User: The target is a cupin type-2 domain-containing protein from Bacillota.

Target sequence: MSKSKIEERLFKISELACFDPNEGKKSFFYETDKTAGALWCLEPGQSVFKHSHTTSDDLWICVQGTGTFYPGHDEEVEITKGDLIISRPGEQHGMKNTGDERFVFVGVAGPHPMDLIVHD

Starting nanobody, numbered sequentially along the chain: QVQLVESGGGLVQPGGSLRLSCAASGRGIDFYAMNWVRQPPGKGLEWVSGISPGGTIATYADSVEGRFTIIRDNDKKMVYLQMTSLKTEDTAVYYCARTGGGGGYFDYEGQGTQVTVSS

Here is the predicted structure of the unmutated complex.
């Protein structure tokens, strides 16, 4: 029932975006027992460390700025507004804001919650 | 390096309240569902409560539902367990734990915090 009020379903990136001066900031905008969504906000030079998940798909959608994606195997790929990245179980993914302006991407993942394996 | 540190335990009378805290460190703690588990005297570990990575979905063991509230603050890297209406059966060492890979296990690394409920 219920409950499906528009303010629980409609989110504006400009209102969600939140930056931390010390590290890249992840801000969840929804969670269910199946999937979750979050906004990643990176000032120039900030990163999301390279990691993978054992059971979940992780979809990243770039909505502002330009950065560098790290899929593993010492590869670097430029990612900009409008680009989509899927990372399936076992696939490494990391990101760095290598540009001069703020870099923002959306992450949607499931099954939720995810585990985490950190890679160097 | 210690990644989870529990505090806030103590001696309290039945009907009393306590708030337990878990300070987390290390990368990626906000990717994990977090839990409180407890070990009563002479018994094995039992799950008490869990909270989703974003802090919006909380679950409870039947024995504590309605009396305990789990909360997390990802900006401060803290997990809390607010306990009210405490009973002698709640006496245990309480540990903060993340959900292990694959969802079937709890990883705990702290010394725990002792809660003793007695008159």
């Amino acid at each position: 029932m219920s409950k499906s009020k528009i303010e629980e379903r409609l989110f504006k990136i400009s209102e969600l975006a939140c930056f931390d001066p010390n590290e890249g900031k992840k801000s969840f905008f929804y969670e269910t027992d199946k999937t979750a969504g979050a906004l990643w906000c990176l000032e120039p030079g900030q990163s999301v460390f390279k990691h993978s998940h054992t059971t979940s798909d992780d979809l990243w959608i770039c909505v502002q700025g330009t950065g560098t994606f790290y899929p593993g195997h010492d590869e670097e790929v430029e990612i900009t507004k409008g680009d989509l990245i899927i990372s399936r179980p076992g696939e490494q993914h990391g990101m760095k804001n290598t540009g001069d302006e703020r870099f923002v991407f959306v992450g949607v993942a499931g099954p939720h919650p995810m585990d985490l394996i950190v890679h160097d | 390096q210690v990644q989870l540190v529990e505090s806030g335990g103590g001696l309290v009378q039945p009907g009393g309240s306590l708030r337990l805290s878990c300070a987390a460190s290390g990368r990626g703690i906000d990717f994990y569902a977090m839990n409180w588990v407890r070990q009563p005297p002479g018994k094995g570990l039992e799950w008490v409560s869990g909270i989703s990575p974003g802090g919006t979905i909380a679950t409870y063991a039947d024995s504590v539902e309605g009396r305990f509230t789990i909360i997390r603050d990802n900006d401060k890297k803290m997990v809390y367990l607010q306990m009210t209406s405490l009973k002698t059966e709640d006496t245990a060492v309480y540990y903060c734990a993340r959900t292990g890979g694959g969802g079937g296990y709890f990883d705990y690394e702290g010394q725990g915090t002792q809660v003793t409920v007695s008159s």

Advisor: All structures and binding outcomes here are computed predictions, not measurements.

User: What does Phe31Gln/Ile57Leu do to the nanobody?

Advisor: Phe31, in the binder's CDR1 loop, rests against the target's Trp40, His51, His53, Met114 and Leu116, while Ile57, in CDR2, meets target Glu31 and Thr32. Predicted binding is greatly reduced, with no reliable bound arrangement. Polar glutamine may suit that largely aromatic and hydrophobic patch poorly, but this mutant cannot separate the two mutations.

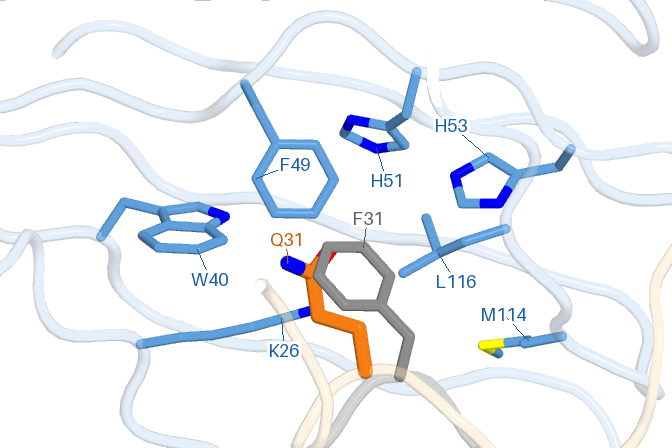
Phe31Gln, with the old side chain gray, the new one orange and target residues, including Trp40, His51 and Leu116, blue. Only one of the repeated predictions is pictured each time, with dashes for its possible hydrogen bonds; some don't hold up in repeat predictions, and the text doesn't count them.

User: What about Asp30Glu in CDR1?

Advisor: Asp30 only grazes the target's Lys26 and Phe28. The modelled interaction gets much weaker, and the binder's placement becomes uncertain. The charge is the same, so the extra length may be responsible, though such faint contacts explain little.

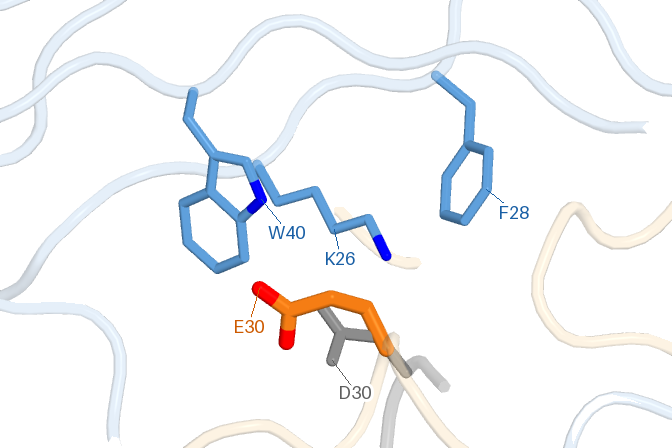
Asp30Glu beside target Lys26, Phe28 and Trp40.

User: And Phe31Arg/Gly55Tyr?

Advisor: Phe31 occupies the patch around target Trp40, and the backbone of Gly55, in CDR2, hydrogen-bonds to target Glu31. The pair is predicted to be very harmful, leaving no dependable complex. Burying a charge or crowding the CDR2 turn could each contribute.

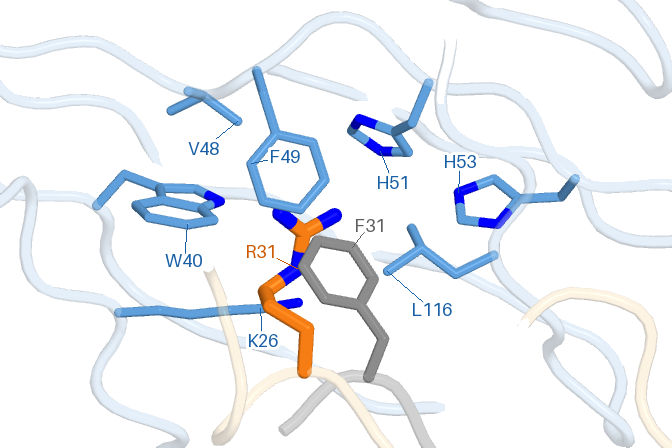
Phe31Arg among target residues including Trp40, Phe49, His51 and Leu116.

User: How does Arg27Lys fare?

Advisor: Arg27, in CDR1, lies against Phe49 in a target loop and forms a salt bridge with target Asp120. Predicted binding is essentially unchanged. Lysine keeps Phe49 and trades the salt bridge for contact with target Val118, which may compensate. The starting design remains the reference.

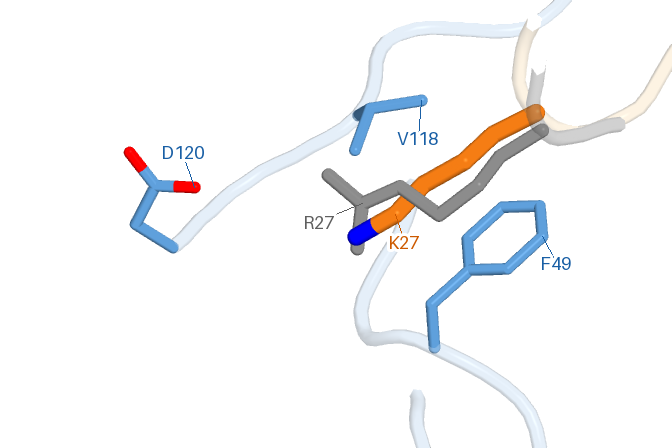
Arg27Lys with target Phe49, Val118 and Asp120.

User: And Arg27Ile?

Advisor: This replaces the same arginine, with its contacts to target Phe49 and Asp120. The modelled interaction weakens sharply, and no convincing pose emerges. Short, branched and uncharged, isoleucine probably cannot span those two partners.

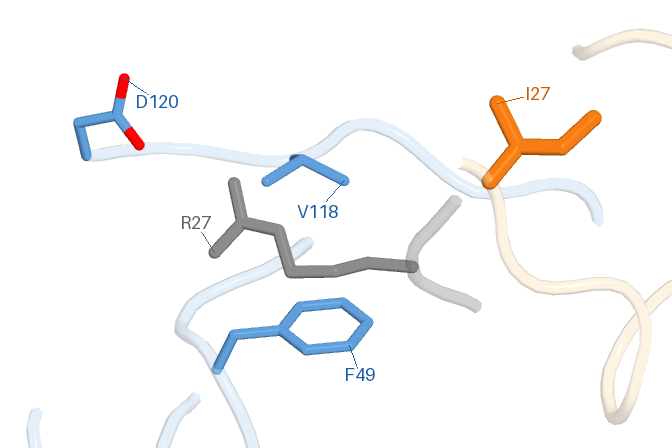
Arg27Ile laid onto the earlier design's pose, near target Phe49, Val118 and Asp120.

User: What happens with Asp30Ser/Gly102Pro?

Advisor: Asp30 brushes target Lys26 and Phe28, and Gly102, in CDR3, skims target Thr54 and Asp115. Predicted binding is improved, and this mutant becomes the reference. Ser30 stays peripheral, while Pro102 settles against Thr54. Binder Phe31 gains target Phe49 but loses His53 and Met114, and binder Lys77 gains a salt bridge to target Glu23. Proline may stiffen CDR3 while adding surface, but neither mutation can be credited alone.

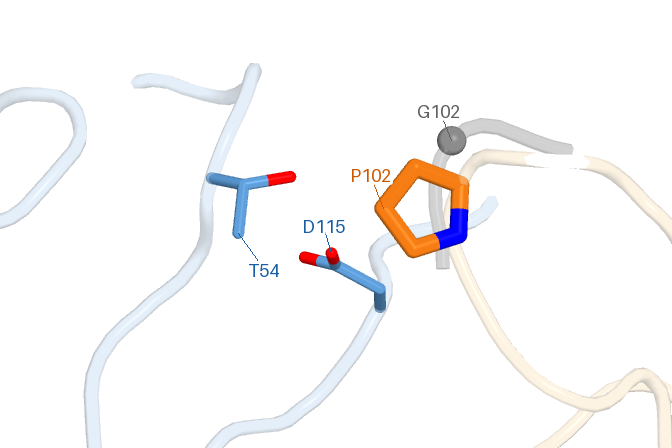
Gly102Pro next to target Thr54 and Asp115.

User: What does Phe31Met do on this reference?

Advisor: Phe31 now touches target Trp40, Phe49, His51 and Leu116. The mutation is predicted to be harmful. Methionine keeps those partners and adds Val48, but binder Pro53 loses target His112 and Pro113, suggesting a shift that costs packing at CDR2.

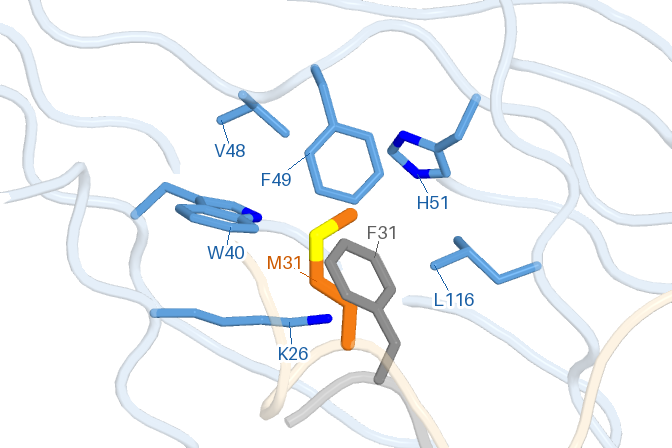
Phe31Met with target Trp40, Val48, Phe49, His51 and Leu116.

User: How about Arg27Asn?

Advisor: In this reference, Arg27's steady partner is target Phe49. Predicted binding is greatly reduced, and the binder cannot be placed with confidence. Asparagine is probably too short and polar to cover the ring as arginine does.

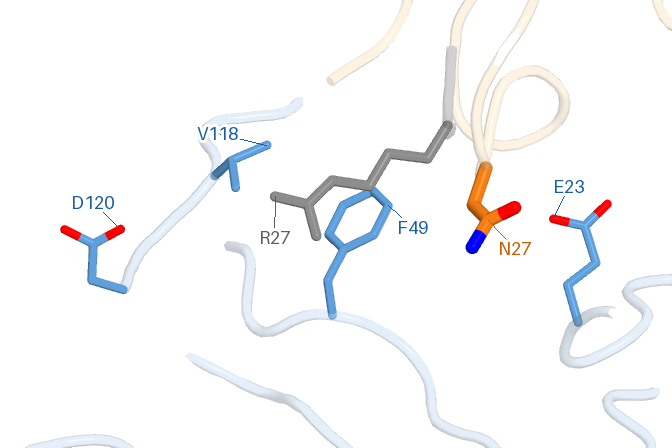
Arg27Asn near target Glu23, Phe49, Val118 and Asp120.

User: And Arg27Lys on this reference?

Advisor: The arginine being replaced leans on target Phe49. Here the modelled interaction gets far weaker. Lysine still touches Phe49, so the contacts do not explain the drop, although the Val118 contact it made earlier is absent. Tolerance of a conservative swap seems to depend on the surrounding sequence.

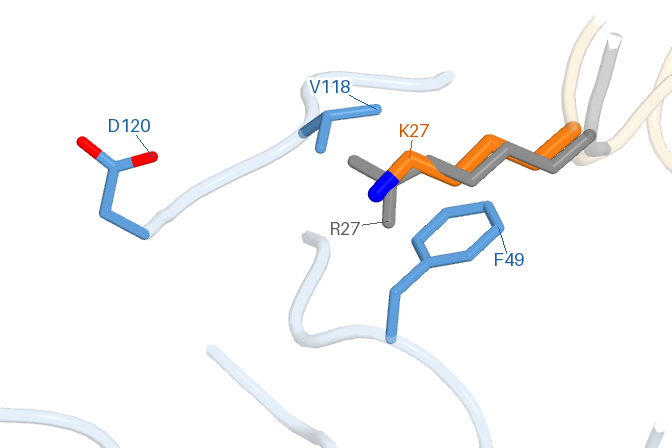
Arg27Lys alongside target Phe49, Val118 and Asp120.

User: What about Tyr32Val?

Advisor: Tyr32, in CDR1, sits against target Leu116. The change is predicted to be very harmful. Valine touches target Asp115 and Leu116, and binder Ala33 gains a backbone hydrogen bond with target Met114. Binder Pro53 moves from target His112 and Pro113 to Met114. The smaller side chain may let the binder slip into a poorer fit despite the new contacts.

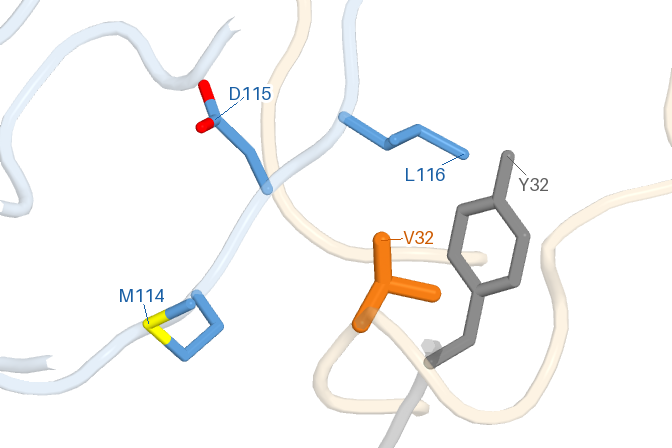
Tyr32Val beside target Met114, Asp115 and Leu116.

User: What does Ile29Phe do?

Advisor: Ile29 is in CDR1 and has no lasting contact with the target. The modelled interaction gets stronger, making this the reference, with Ser30 and Pro102 retained. Phenylalanine has no lasting contact either, so the gain is presumably indirect, perhaps through support of the loop's shape.

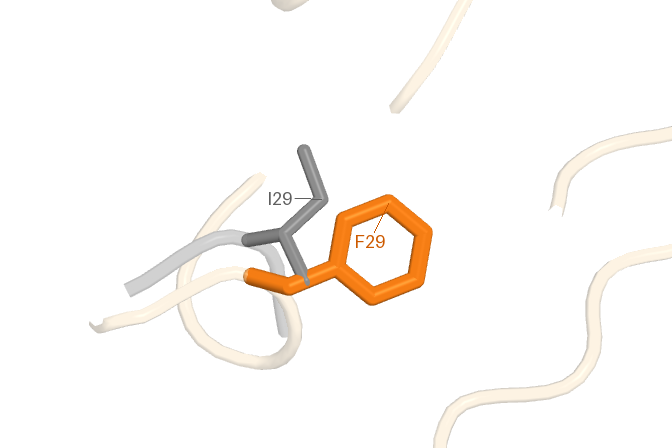
Ile29Phe, with no target residue close enough to draw.

User: And Ser52Tyr/Pro53Met in CDR2?

Advisor: Ser52 hydrogen-bonds to target Glu31, and Pro53 nestles against target Phe28, His112 and Pro113. Predicted binding is reduced. Tyr52 touches His112 instead of bonding to Glu31, while Met53 meets target Phe28 and Met114 and bonds to Glu31 through its backbone. Losing either serine's well-placed hydroxyl or proline's rigidity could account for it.

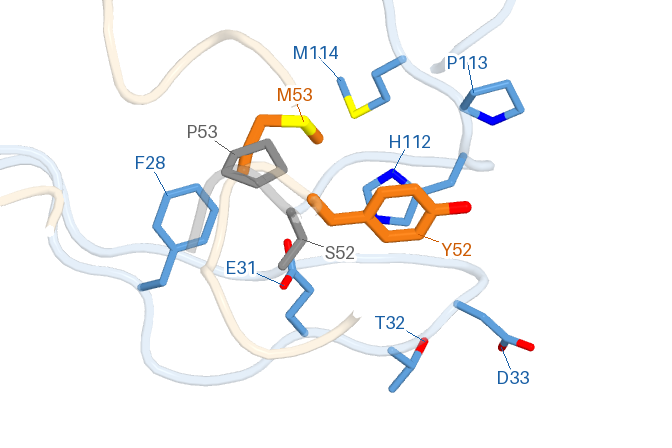
Ser52Tyr/Pro53Met with target Phe28, Glu31, His112, Pro113 and Met114.

User: How does Gly54Ile fare?

Advisor: The backbone of Gly54 hydrogen-bonds to Glu31 on a target strand. The modelled interaction becomes much weaker, with no trustworthy pose. This CDR2 turn probably needs glycine's small size or backbone freedom to wrap around the carboxylate.

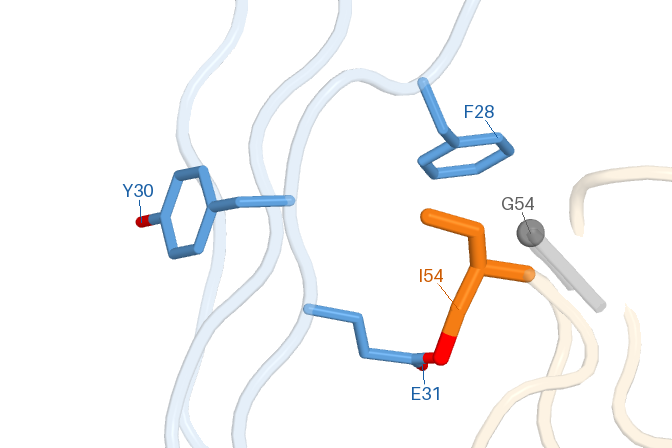
Gly54Ile near target Phe28, Tyr30 and Glu31.

User: What about Phe31Gly?

Advisor: Phe31 contacts target Trp40, Phe49, His51 and Leu116. Predicted binding is severely reduced. Glycine merely grazes target Lys26, Met114, Asp115 and Leu116, and binder Pro102 loses a contact it has with target Ile117 in the reference. Removing the side chain likely leaves the hydrophobic patch unfilled.

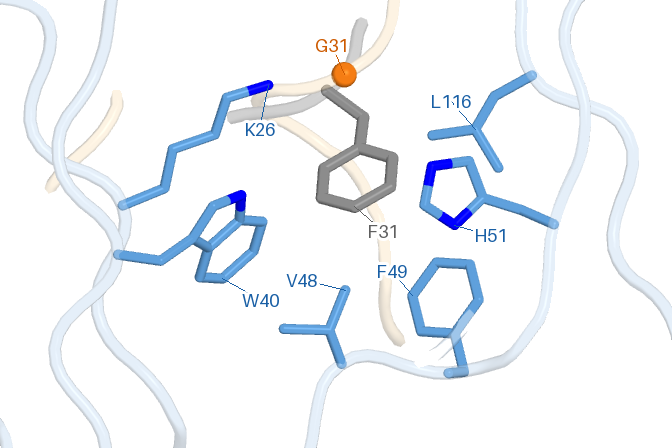
Phe31Gly facing target Trp40, Phe49, His51 and Leu116.

User: And Ile57Leu by itself?

Advisor: Ile57 lies against target Glu31 and Thr32. The swap is predicted to be harmless, though it brings no gain and is not kept. Leucine makes the same contacts, so either shape appears to fit. That points toward Phe31Gln as the problem in the first mutant, although the background differs.

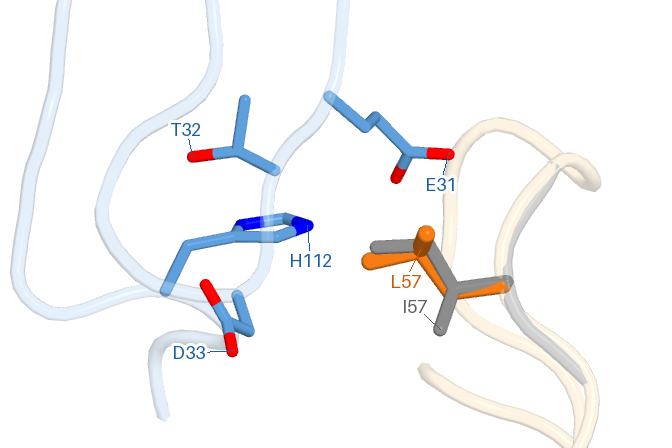
Ile57Leu with target Glu31, Thr32, Asp33 and His112.

User: What does Arg27Tyr do?

Advisor: In the current reference, Arg27 both touches target Phe49 and pairs with Asp120. The modelled interaction gets far weaker. Tyrosine holds no steady target contact, and binder Pro102 shifts from target Ile117 to Asp115. A stiff, neutral ring apparently cannot replace a flexible, charged chain here.

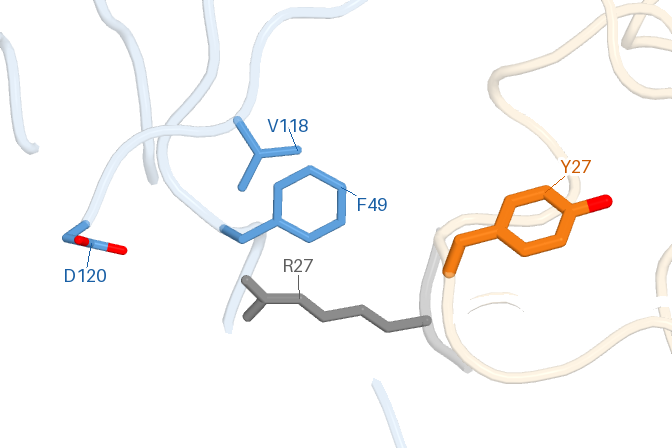
Arg27Tyr near target Phe49, Val118 and Asp120.

User: And Phe31Met with Phe29 in place?

Advisor: Phe31 still rests on target Trp40, Phe49, His51 and Leu116. This time the mutation is predicted to be helpful, and the mutant becomes the reference. Methionine keeps the same partners, and binder Pro53 holds its contacts. Only Ile29Phe separates this from the earlier Phe31Met mutant, so Phe29 may shape CDR1 such that flexible methionine fits without disturbing CDR2.

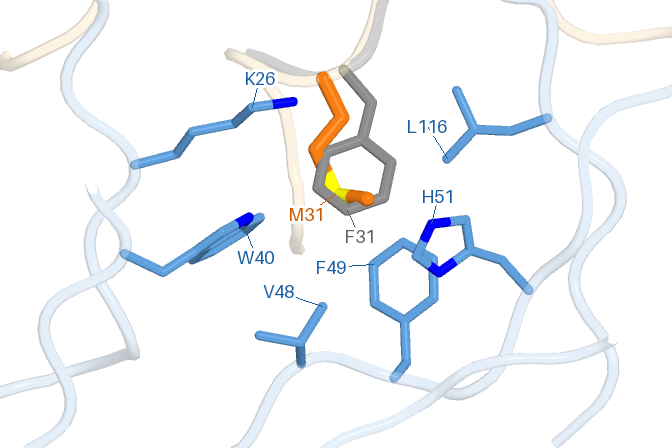
Phe31Met among target Trp40, Phe49, His51 and Leu116.

User: How about Gly100Ile?

Advisor: Gly100, in CDR3, only just reaches target Leu116. Predicted binding is reduced. Isoleucine makes the same glancing contact, so the contacts offer no explanation; its branched side chain may strain the loop.

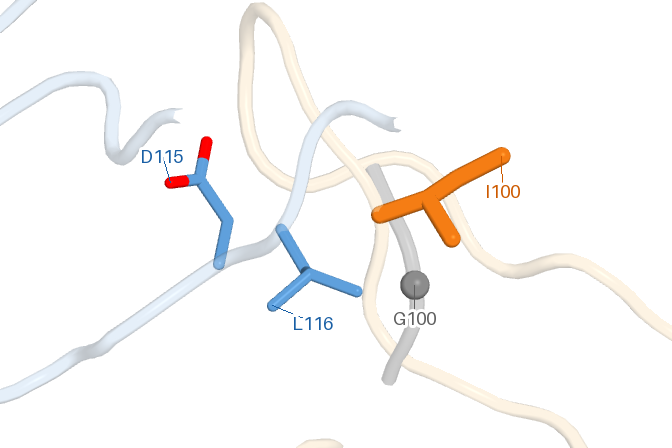
Gly100Ile beside target Asp115 and Leu116.

User: And Arg27Trp?

Advisor: Arg27 lies on target Phe49 and forms its salt bridge with Asp120. The mutation is predicted to be very harmful. Tryptophan touches target Glu23 and Phe49 but cannot make the bridge. Binder Met31 gains target Val48, while binder Pro53 loses target His112 and binder Pro102 loses target Thr54. The bulky ring may push the other loops out of position.

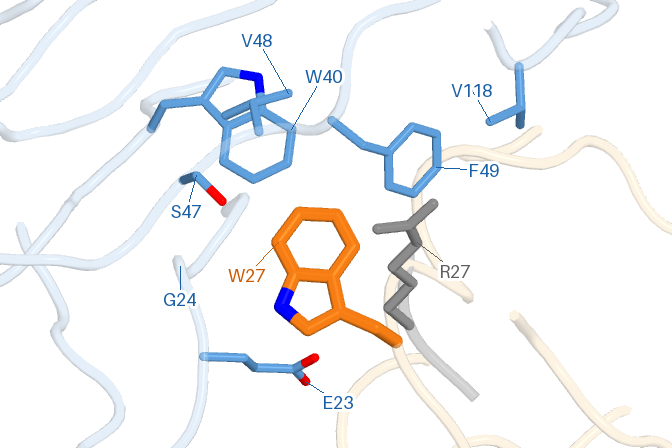
Arg27Trp with target residues including Glu23, Val48, Phe49 and Val118.

User: Which design comes out best overall?

Advisor: The one carrying Ile29Phe/Asp30Ser/Phe31Met/Gly102Pro. Its predicted binding is greatly improved over the start, and its interface is modelled with confidence.

Final sequence: QVQLVESGGGLVQPGGSLRLSCAASGRGFSMYAMNWVRQPPGKGLEWVSGISPGGTIATYADSVEGRFTIIRDNDKKMVYLQMTSLKTEDTAVYYCARTGGPGGYFDYEGQGTQVTVSS

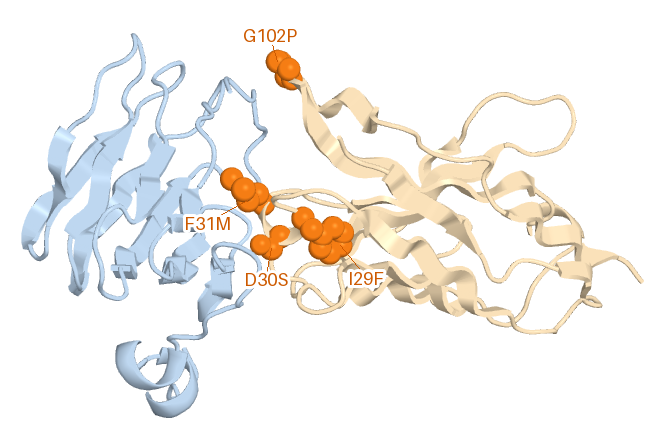
The whole final complex, with the target pale blue, the binder pale orange and side chains that differ from the start as orange spheres.

User: What does this target want from a binder?

Advisor: The predictions favor a sizeable hydrophobic side chain at binder position 31, against target Trp40, Phe49, His51 and Leu116: methionine when Phe29 is present, phenylalanine with Ile29. Nearby, they favor Tyr32's ring on target Leu116 and long, positive Arg27 across target Phe49 and Asp120.

In CDR2, they favor a compact turn in which Ser52, Gly54, Gly55 and Thr56 hydrogen-bond to target Glu31, with Pro53 against target Phe28, His112 and Pro113, and isoleucine or leucine at 57. Binder Pro102, favored together with Ser30, meets target Thr54 and Ile117. Binder Asp75 and Lys77 pair with target Lys25 and Glu23, though no mutant tests them.

The predictions argue against replacing Arg27, even with lysine, which is tolerated only in the starting design. They also disfavor glycine and probably polar residues at 31, valine at 32, glutamate at 30, and added bulk in the CDR2 turn or at Gly100.